# Reshaping a minibinder for a Streptomyces SpaA-like protein

The surface our binder covers is a patch of beta strands and neighboring loops, where small and hydrophobic side chains mix with acidic ones. It belongs to a Streptomyces protein containing a SpaA-like prealbumin fold domain. The binder is a helical miniprotein of 63 residues. All structures and binding outcomes here are computed, not measured.

Target: MTPTTGSLTLDKTDAKNGRPLAGAVFELWRESNDVPGLQTTGADPDTLTDAGCSTDGAGQCAFDDLPLGEYYLREIAVPEGYVLPANPVSGPFEVTEANSSEGVTVELSNKRGEPCKGKDCKDDTHKSTHA

Starting binder: SRRDFFRAVYERMRQEARRYPGGEEFFERFSRRFNLNEELAEAFSYEALLAILARFLERLRQQ

In silico complex, binder last:
Amino acid sequence: MTPTTGSLTLDKTDAKNGRPLAGAVFELWRESNDVPGLQTTGADPDTLTDAGCSTDGAGQCAFDDLPLGEYYLREIAVPEGYVLPANPVSGPFEVTEANSSEGVTVELSNKRGEPCKGKDCKDDTHKSTHA
Amino acid sequence: SRRDFFRAVYERMRQEARRYPGGEEFFERFSRRFNLNEELAEAFSYEALLAILARFLERLRQQ
Repeated sequence: MTPTTGSLTLDKTDAKNGRPLAGAVFELWRESNDVPGLQTTGADPDTLTDAGCSTDGAGQCAFDDLPLGEYYLREIAVPEGYVLPANPVSGPFEVTEANSSEGVTVELSNKRGEPCKGKDCKDDTHKSTHA
Repeated sequence: SRRDFFRAVYERMRQEARRYPGGEEFFERFSRRFNLNEELAEAFSYEALLAILARFLERLRQQ
């Protein structure tokens, strides 16, 4: 008996310079209601797996032993200094018998938050300038 | 600081894990998957750490 499973590896980089980004946090969802796209709420949502991750120093996280099927990555938090995309959901990514041994590789990036220009940076804090 | 907040979140997760059968093993797997180690503490935003904590507590109760 050989239950077929696959894997998915996420590579996360800075959108401008390609450097790896640690600290990006993802949920892994599995398509389970046969409605295209990710449904996280409602009467019959897709399935949030136990497998979420955050990226390591090389910008990677990996999911092993995935049942065959379609998956979505939902970015729920970005590394310090970066901007969460307006659409934080990527996918679907299909884990199949054909790609199960190689694994699925997903490349995603974040855009750095705009550095403040001029004198407005760091002056606008709820703790003011002092604490 | 973010590093102090990271440690507080990590310790809260570890303490909660002890309250459930199999919780410490789950905590170890979760920590590994989310790369919760001190070398990366500064990479996480406060929002990221809160999201990780919330996810952990939700899953701990369900496991």

Every substitution is in the binder, and each mutant is built on and compared with the baseline, the best design so far.

## 1. F34Y

Problem: F34, in helix 2, rests on target V25, G52, C53 and S54, and its backbone hydrogen-bonds to S54. With F34Y, does the binder hold on any differently?

Solution: Yes, it is predicted to hold on better, and this mutant becomes the baseline. Tyrosine keeps the same contacts, so they do not explain the gain. Its hydroxyl may suit a partly exposed site.

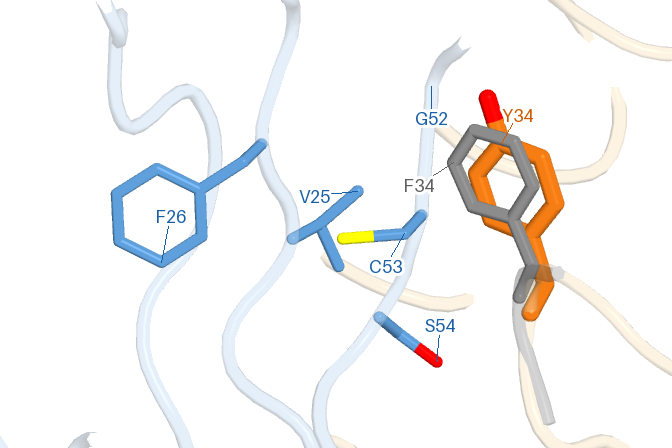
F34Y beside target V25 and G52 to S54, with the old side chain gray, the new one orange and the target blue. The close-ups each come from a single predicted structure, whose polar contacts are dashed; the text goes by what most predictions agree on, which may be fewer bonds.

## 2. Y34N

Problem: Y34 lays its ring across that same patch. What happens to binding with Y34N?

Solution: Predicted binding deteriorates sharply. Asparagine hydrogen-bonds to target C53 and S54 but leaves V25 and G52, while binder S45 loses target V78 and E80. Polar bonds apparently cannot replace the ring's broad coverage.

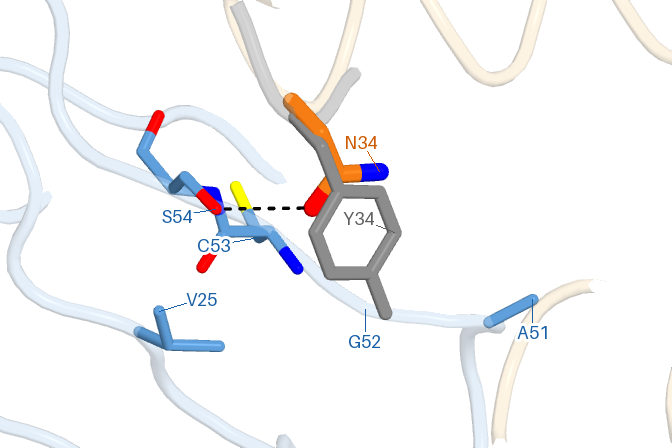
Y34N near target V25, G52, C53 and S54.

## 3. R2D and I52W

Problem: R2, in helix 1, forms a salt bridge with target E80, and I52, in helix 4, sits against target V25. Is binding lower or higher after R2D and I52W?

Solution: Much lower, by prediction, and no reliable bound structure emerges. Aspartate could repel E80, or tryptophan could crowd V25.

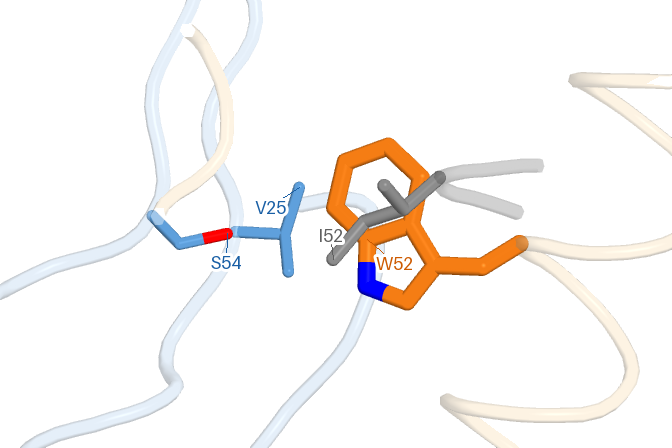
I52W near target V25 and S54.

## 4. Y46M and R59Q

Problem: In helix 4, Y46 only grazes target E80, while R59 forms a salt bridge and a backbone hydrogen bond with target D50. Could Y46M with R59Q boost binding?

Solution: Yes, predicted binding rises, and both enter the baseline. M46 stays peripheral, Q59 simply rests on D50, and binder R33 now bonds to D50's backbone. The salt bridge seems dispensable, though neither substitution can be credited alone.

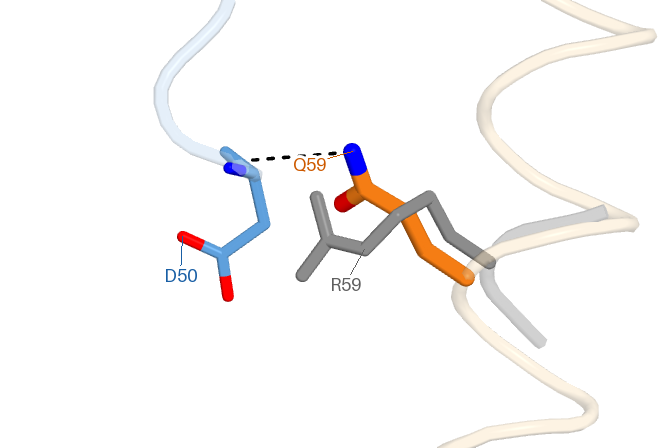
R59Q beside target D50.

## 5. E42H and Q59Y

Problem: E42, in helix 3, brushes target E80, and Q59 leans on target D50. Which way, if any, do E42H and Q59Y move binding?

Solution: Downward, in the model. H42 remains marginal, while Y59 keeps D50 and adds a hydrogen bond to the backbone of target T49. These contacts do not account for the decline.

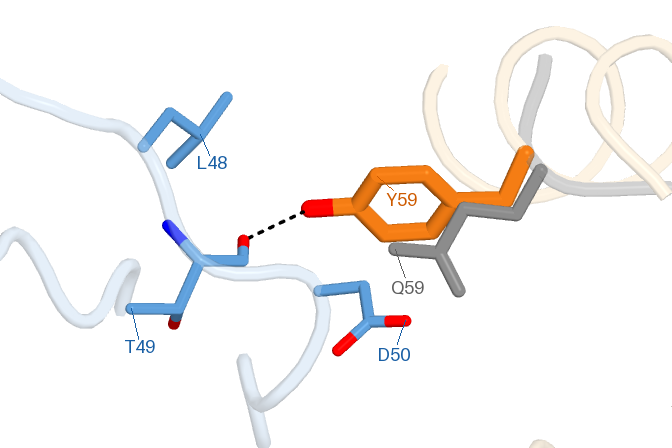
Q59Y near target L48, T49 and D50.

## 6. R55I and Q59R

Problem: In helix 4, R55 lies against target L48 and Q59 against target D50. If we swap in R55I and Q59R, does the grip change?

Solution: Yes, the modelled grip improves, and this becomes the baseline. I55 lightly touches target I76, and the restored R59 bonds to D50's backbone. Binder R33 trades its bonds to target D50 and S54 for bonds to the backbone of A51 and A62. That rearrangement may help, as may isoleucine's preference for helices over nothing more than a glancing polar contact, but the substitutions are not tested separately.

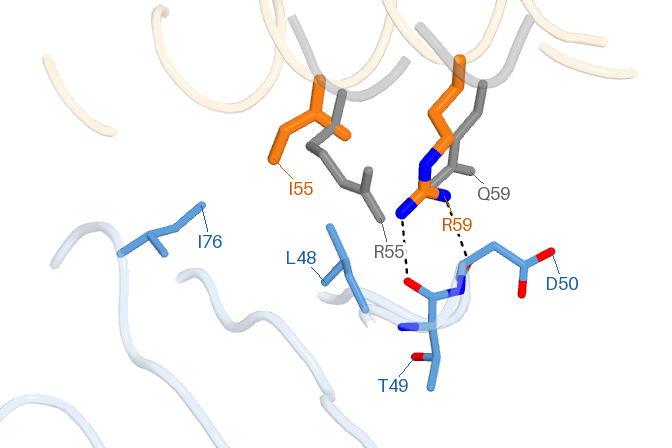
R55I and Q59R near target L48, D50 and I76.

## 7. F44N

Problem: F44, in the loop between helices 3 and 4, covers target G23 and S54. What happens when the binder carries F44N?

Solution: Computed binding falls steeply. Asparagine hardly reaches either residue, and binder Y34 loses its backbone bond to S54. Glycine has no side chain, so G23 probably leaves a flat spot that a ring covers well.

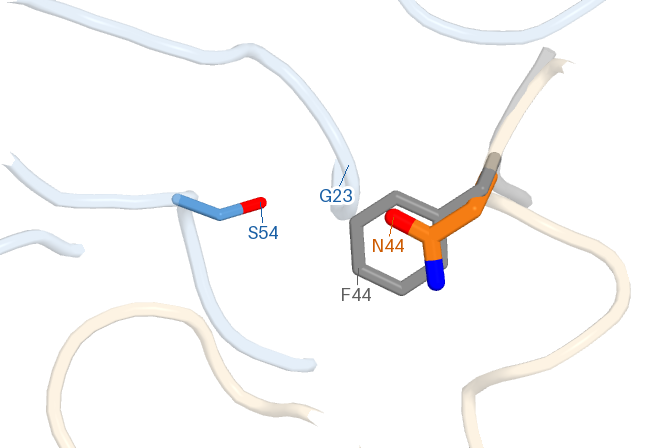
F44N beside target G23 and S54.

## 8. A43L and F44P

Problem: A43, ending helix 3, touches target A22 and makes a backbone-to-backbone hydrogen bond with E80. F44 covers target G23 and S54. Is binding lower or higher after A43L and F44P?

Solution: It is predicted to be far lower, with no dependable placement of the binder. Leucine may be too bulky, while proline removes the ring and may distort the loop.

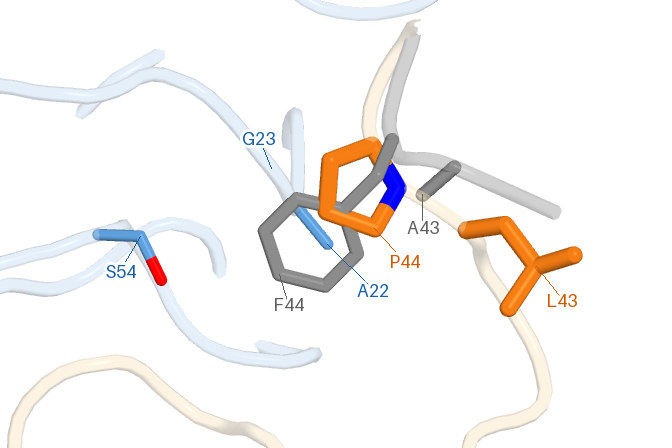
A43L and F44P, laid onto the earlier design's pose, near target A22, G23 and S54.

## 9. R33N and Y34F

Problem: R33, in helix 2, hydrogen-bonds to the backbone of target A51, G52 and A62 and rests on C53. Y34 spans target V25 and G52 to S54. Could R33N with Y34F strengthen binding?

Solution: No, expected binding drops heavily. N33 only skims the surface, F34 slips off V25, and binder L40 leaves target A22. Asparagine likely lacks arginine's reach, and the pair also undoes the gain of mutant 1.

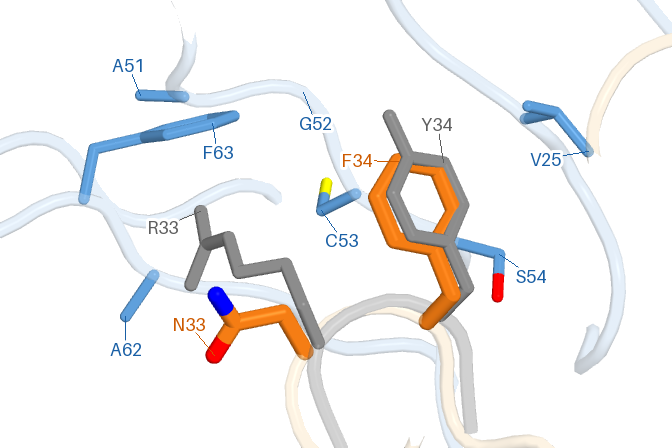
R33N and Y34F near target V25, A51 to S54 and A62.

## 10. L40M and A43L

Problem: In helix 3, L40 contacts target A22 and D56, while A43 touches A22 and bonds to E80's backbone. In what direction do L40M and A43L move binding?

Solution: Far downward, in the prediction. Both keep their packing partners, but the backbone bond to E80 disappears, and binder R33 loses its bonds to target A51 and G52. The longer side chains may nudge the binder out of position.

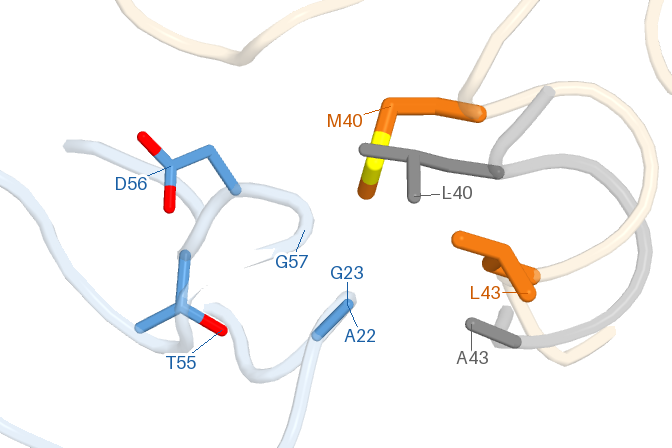
L40M and A43L near target A22, G23 and D56.

## 11. F44G and I52M

Problem: F44 lies over target G23 and S54, and I52 meets target V25. With F44G and I52M, does the binder hold on differently?

Solution: Yes, it loses much of its predicted hold. M52 still meets V25, but G44 makes no lasting contact, and binder R33 loses its bonds to target A51 and G52. Given mutant 7, the missing ring is the likelier cause.

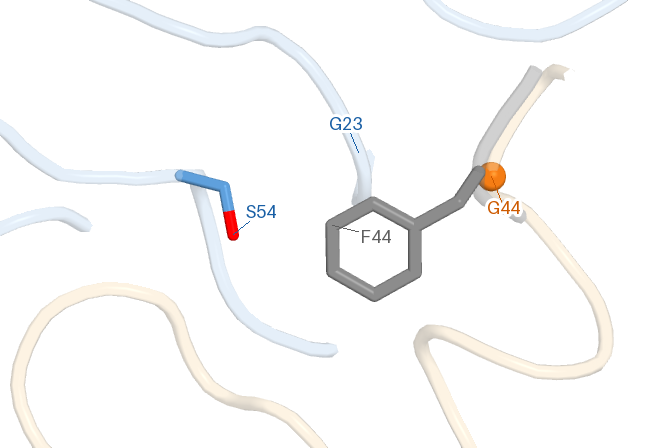
F44G beside target G23 and S54.

## 12. Y34K and S45K

Problem: Y34 covers target V25 and G52 to S54. S45, in the loop, hydrogen-bonds to the backbone of target V78 and touches E80. What happens with Y34K and S45K?

Solution: Modelled binding deteriorates greatly, and the complex is too uncertain to read. Lysine might seem a good partner for E80, but it may not fit where serine does, and at position 34 it offers no flat face.

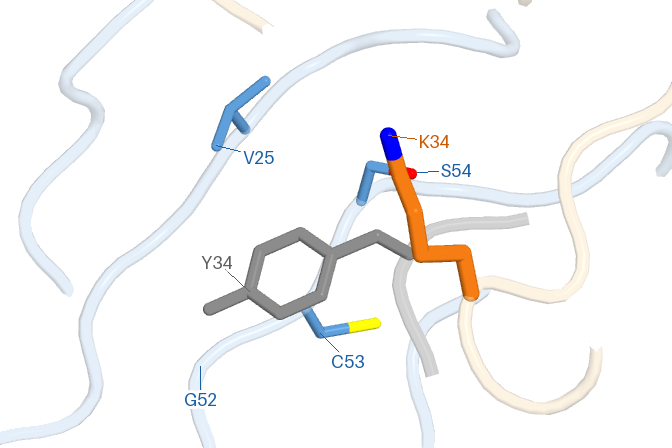
Y34K, laid onto the earlier design's pose, near target V25 and G52 to S54.

## 13. R33A

Problem: R33 reaches the backbone of target A51, G52 and A62. Is binding lower or higher after R33A?

Solution: Lower, as computed. Alanine gives up those bonds and the contact with target C53, making only a backbone bond to S54. This suggests that arginine's long, hydrogen-donating side chain contributes.

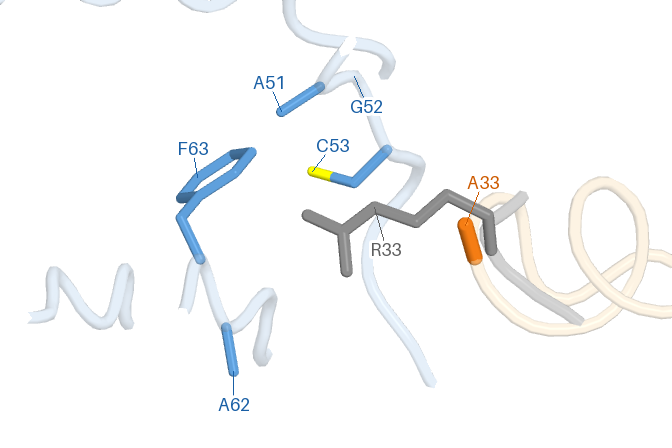
R33A near target A51, G52, C53 and A62.

## 14. R2N

Problem: R2 pairs its positive charge with target E80. Could R2N boost binding?

Solution: No, predicted binding stays about level, and the baseline is unchanged. Asparagine hydrogen-bonds to E80, so a neutral polar partner appears sufficient.

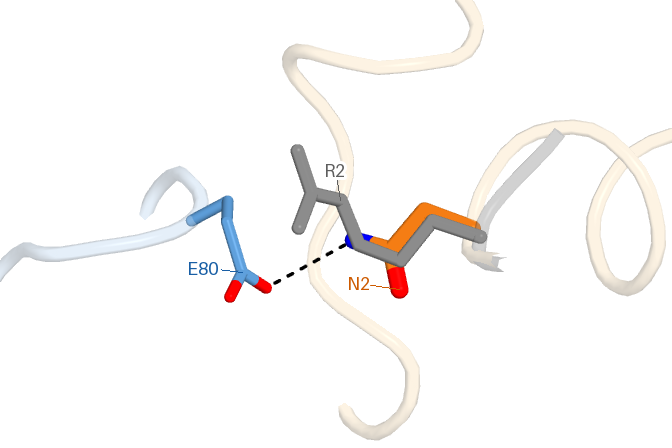
R2N beside target E80.

## 15. Y34F and I55L

Problem: Y34 sits on target V25 and G52 to S54, while I55 grazes target I76. Which way do Y34F and I55L move binding?

Solution: Steeply downward, the model predicts. F34 keeps its backbone bond to S54 but no longer packs against it, and L55 brushes target E27 and L48. Binder R33 loses its bonds to target A51 and G52. This fits a preference for tyrosine, though I55L may share the blame.

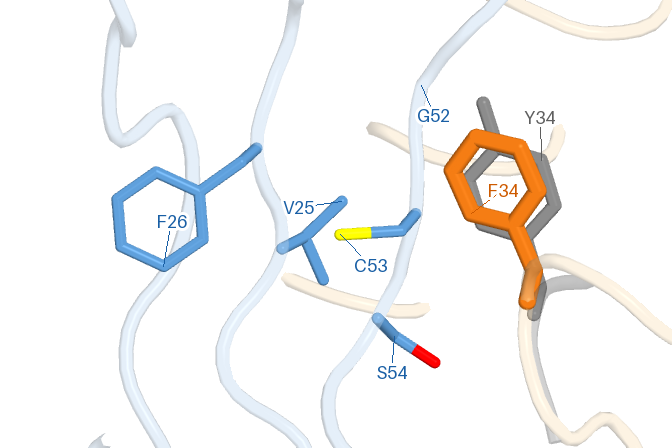
Y34F near target V25 and G52 to S54.

## 16. Y34Q and L40I

Problem: Y34 spans target V25 and G52 to S54, and L40 touches target A22 and D56. If we swap in Y34Q and L40I, does the hold change?

Solution: Yes, the predicted hold is much weaker. I40 keeps both partners. Q34 hydrogen-bonds to G52 and S54 but abandons V25, and binder R33 loses its bonds to target A51 and G52. As in mutant 2, an amide seems a poor replacement for the ring, though L40I is not tested alone.

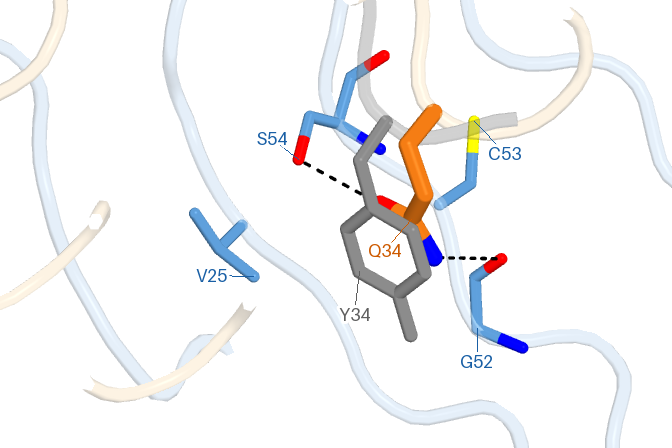
Y34Q near target V25 and G52 to S54.

## 17. Y34L and S45K

Problem: Y34 rests on target V25 and G52 to S54, and S45 bonds to the backbone of target V78. What happens with Y34L and S45K?

Solution: Computed binding worsens greatly, with no trustworthy bound arrangement. Leucine may cover too little surface, but S45K, shared with mutant 12, could equally be responsible.

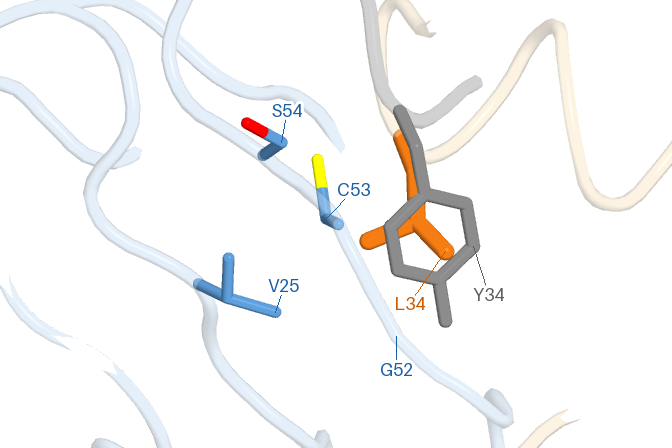
Y34L near target V25 and G52 to S54.

## What this target wants

The best design is mutant 6, which differs from the start by F34Y, Y46M and R55I. It is predicted to bind far better, with a confidently modelled interface.

Final binder: SRRDFFRAVYERMRQEARRYPGGEEFFERFSRRYNLNEELAEAFSMEALLAILAIFLERLRQQ

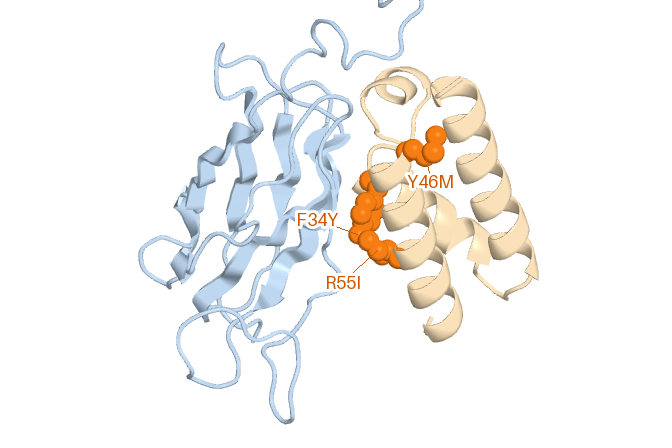
The final complex, with the target pale blue, the binder pale orange and side chains that differ from the start as orange spheres.

The predictions favor two aromatic rings on the binder: tyrosine at 34 over target V25 and G52 to S54, and phenylalanine at 44 over target G23 and S54. Both sites are rich in small residues, and every mutant lacking either ring fares far worse, even when it adds hydrogen bonds. Beside them, arginine at 33 is favored for reaching the target's backbone.

Evidence elsewhere comes mostly from paired substitutions. It favors keeping the binder's small A43 and S45 against the target's V78 to E80 loop, L40 against A22 and D56, and I52 against V25. Binder M46 and I55 accompany gains while making little contact. At the edges, positions 2 and 59 can apparently do without their salt bridges.

The predictions argue against removing either ring or shortening R33 and, more tentatively, against enlarging 43, 45 or 52 or placing an acidic residue at 2, opposite target E80.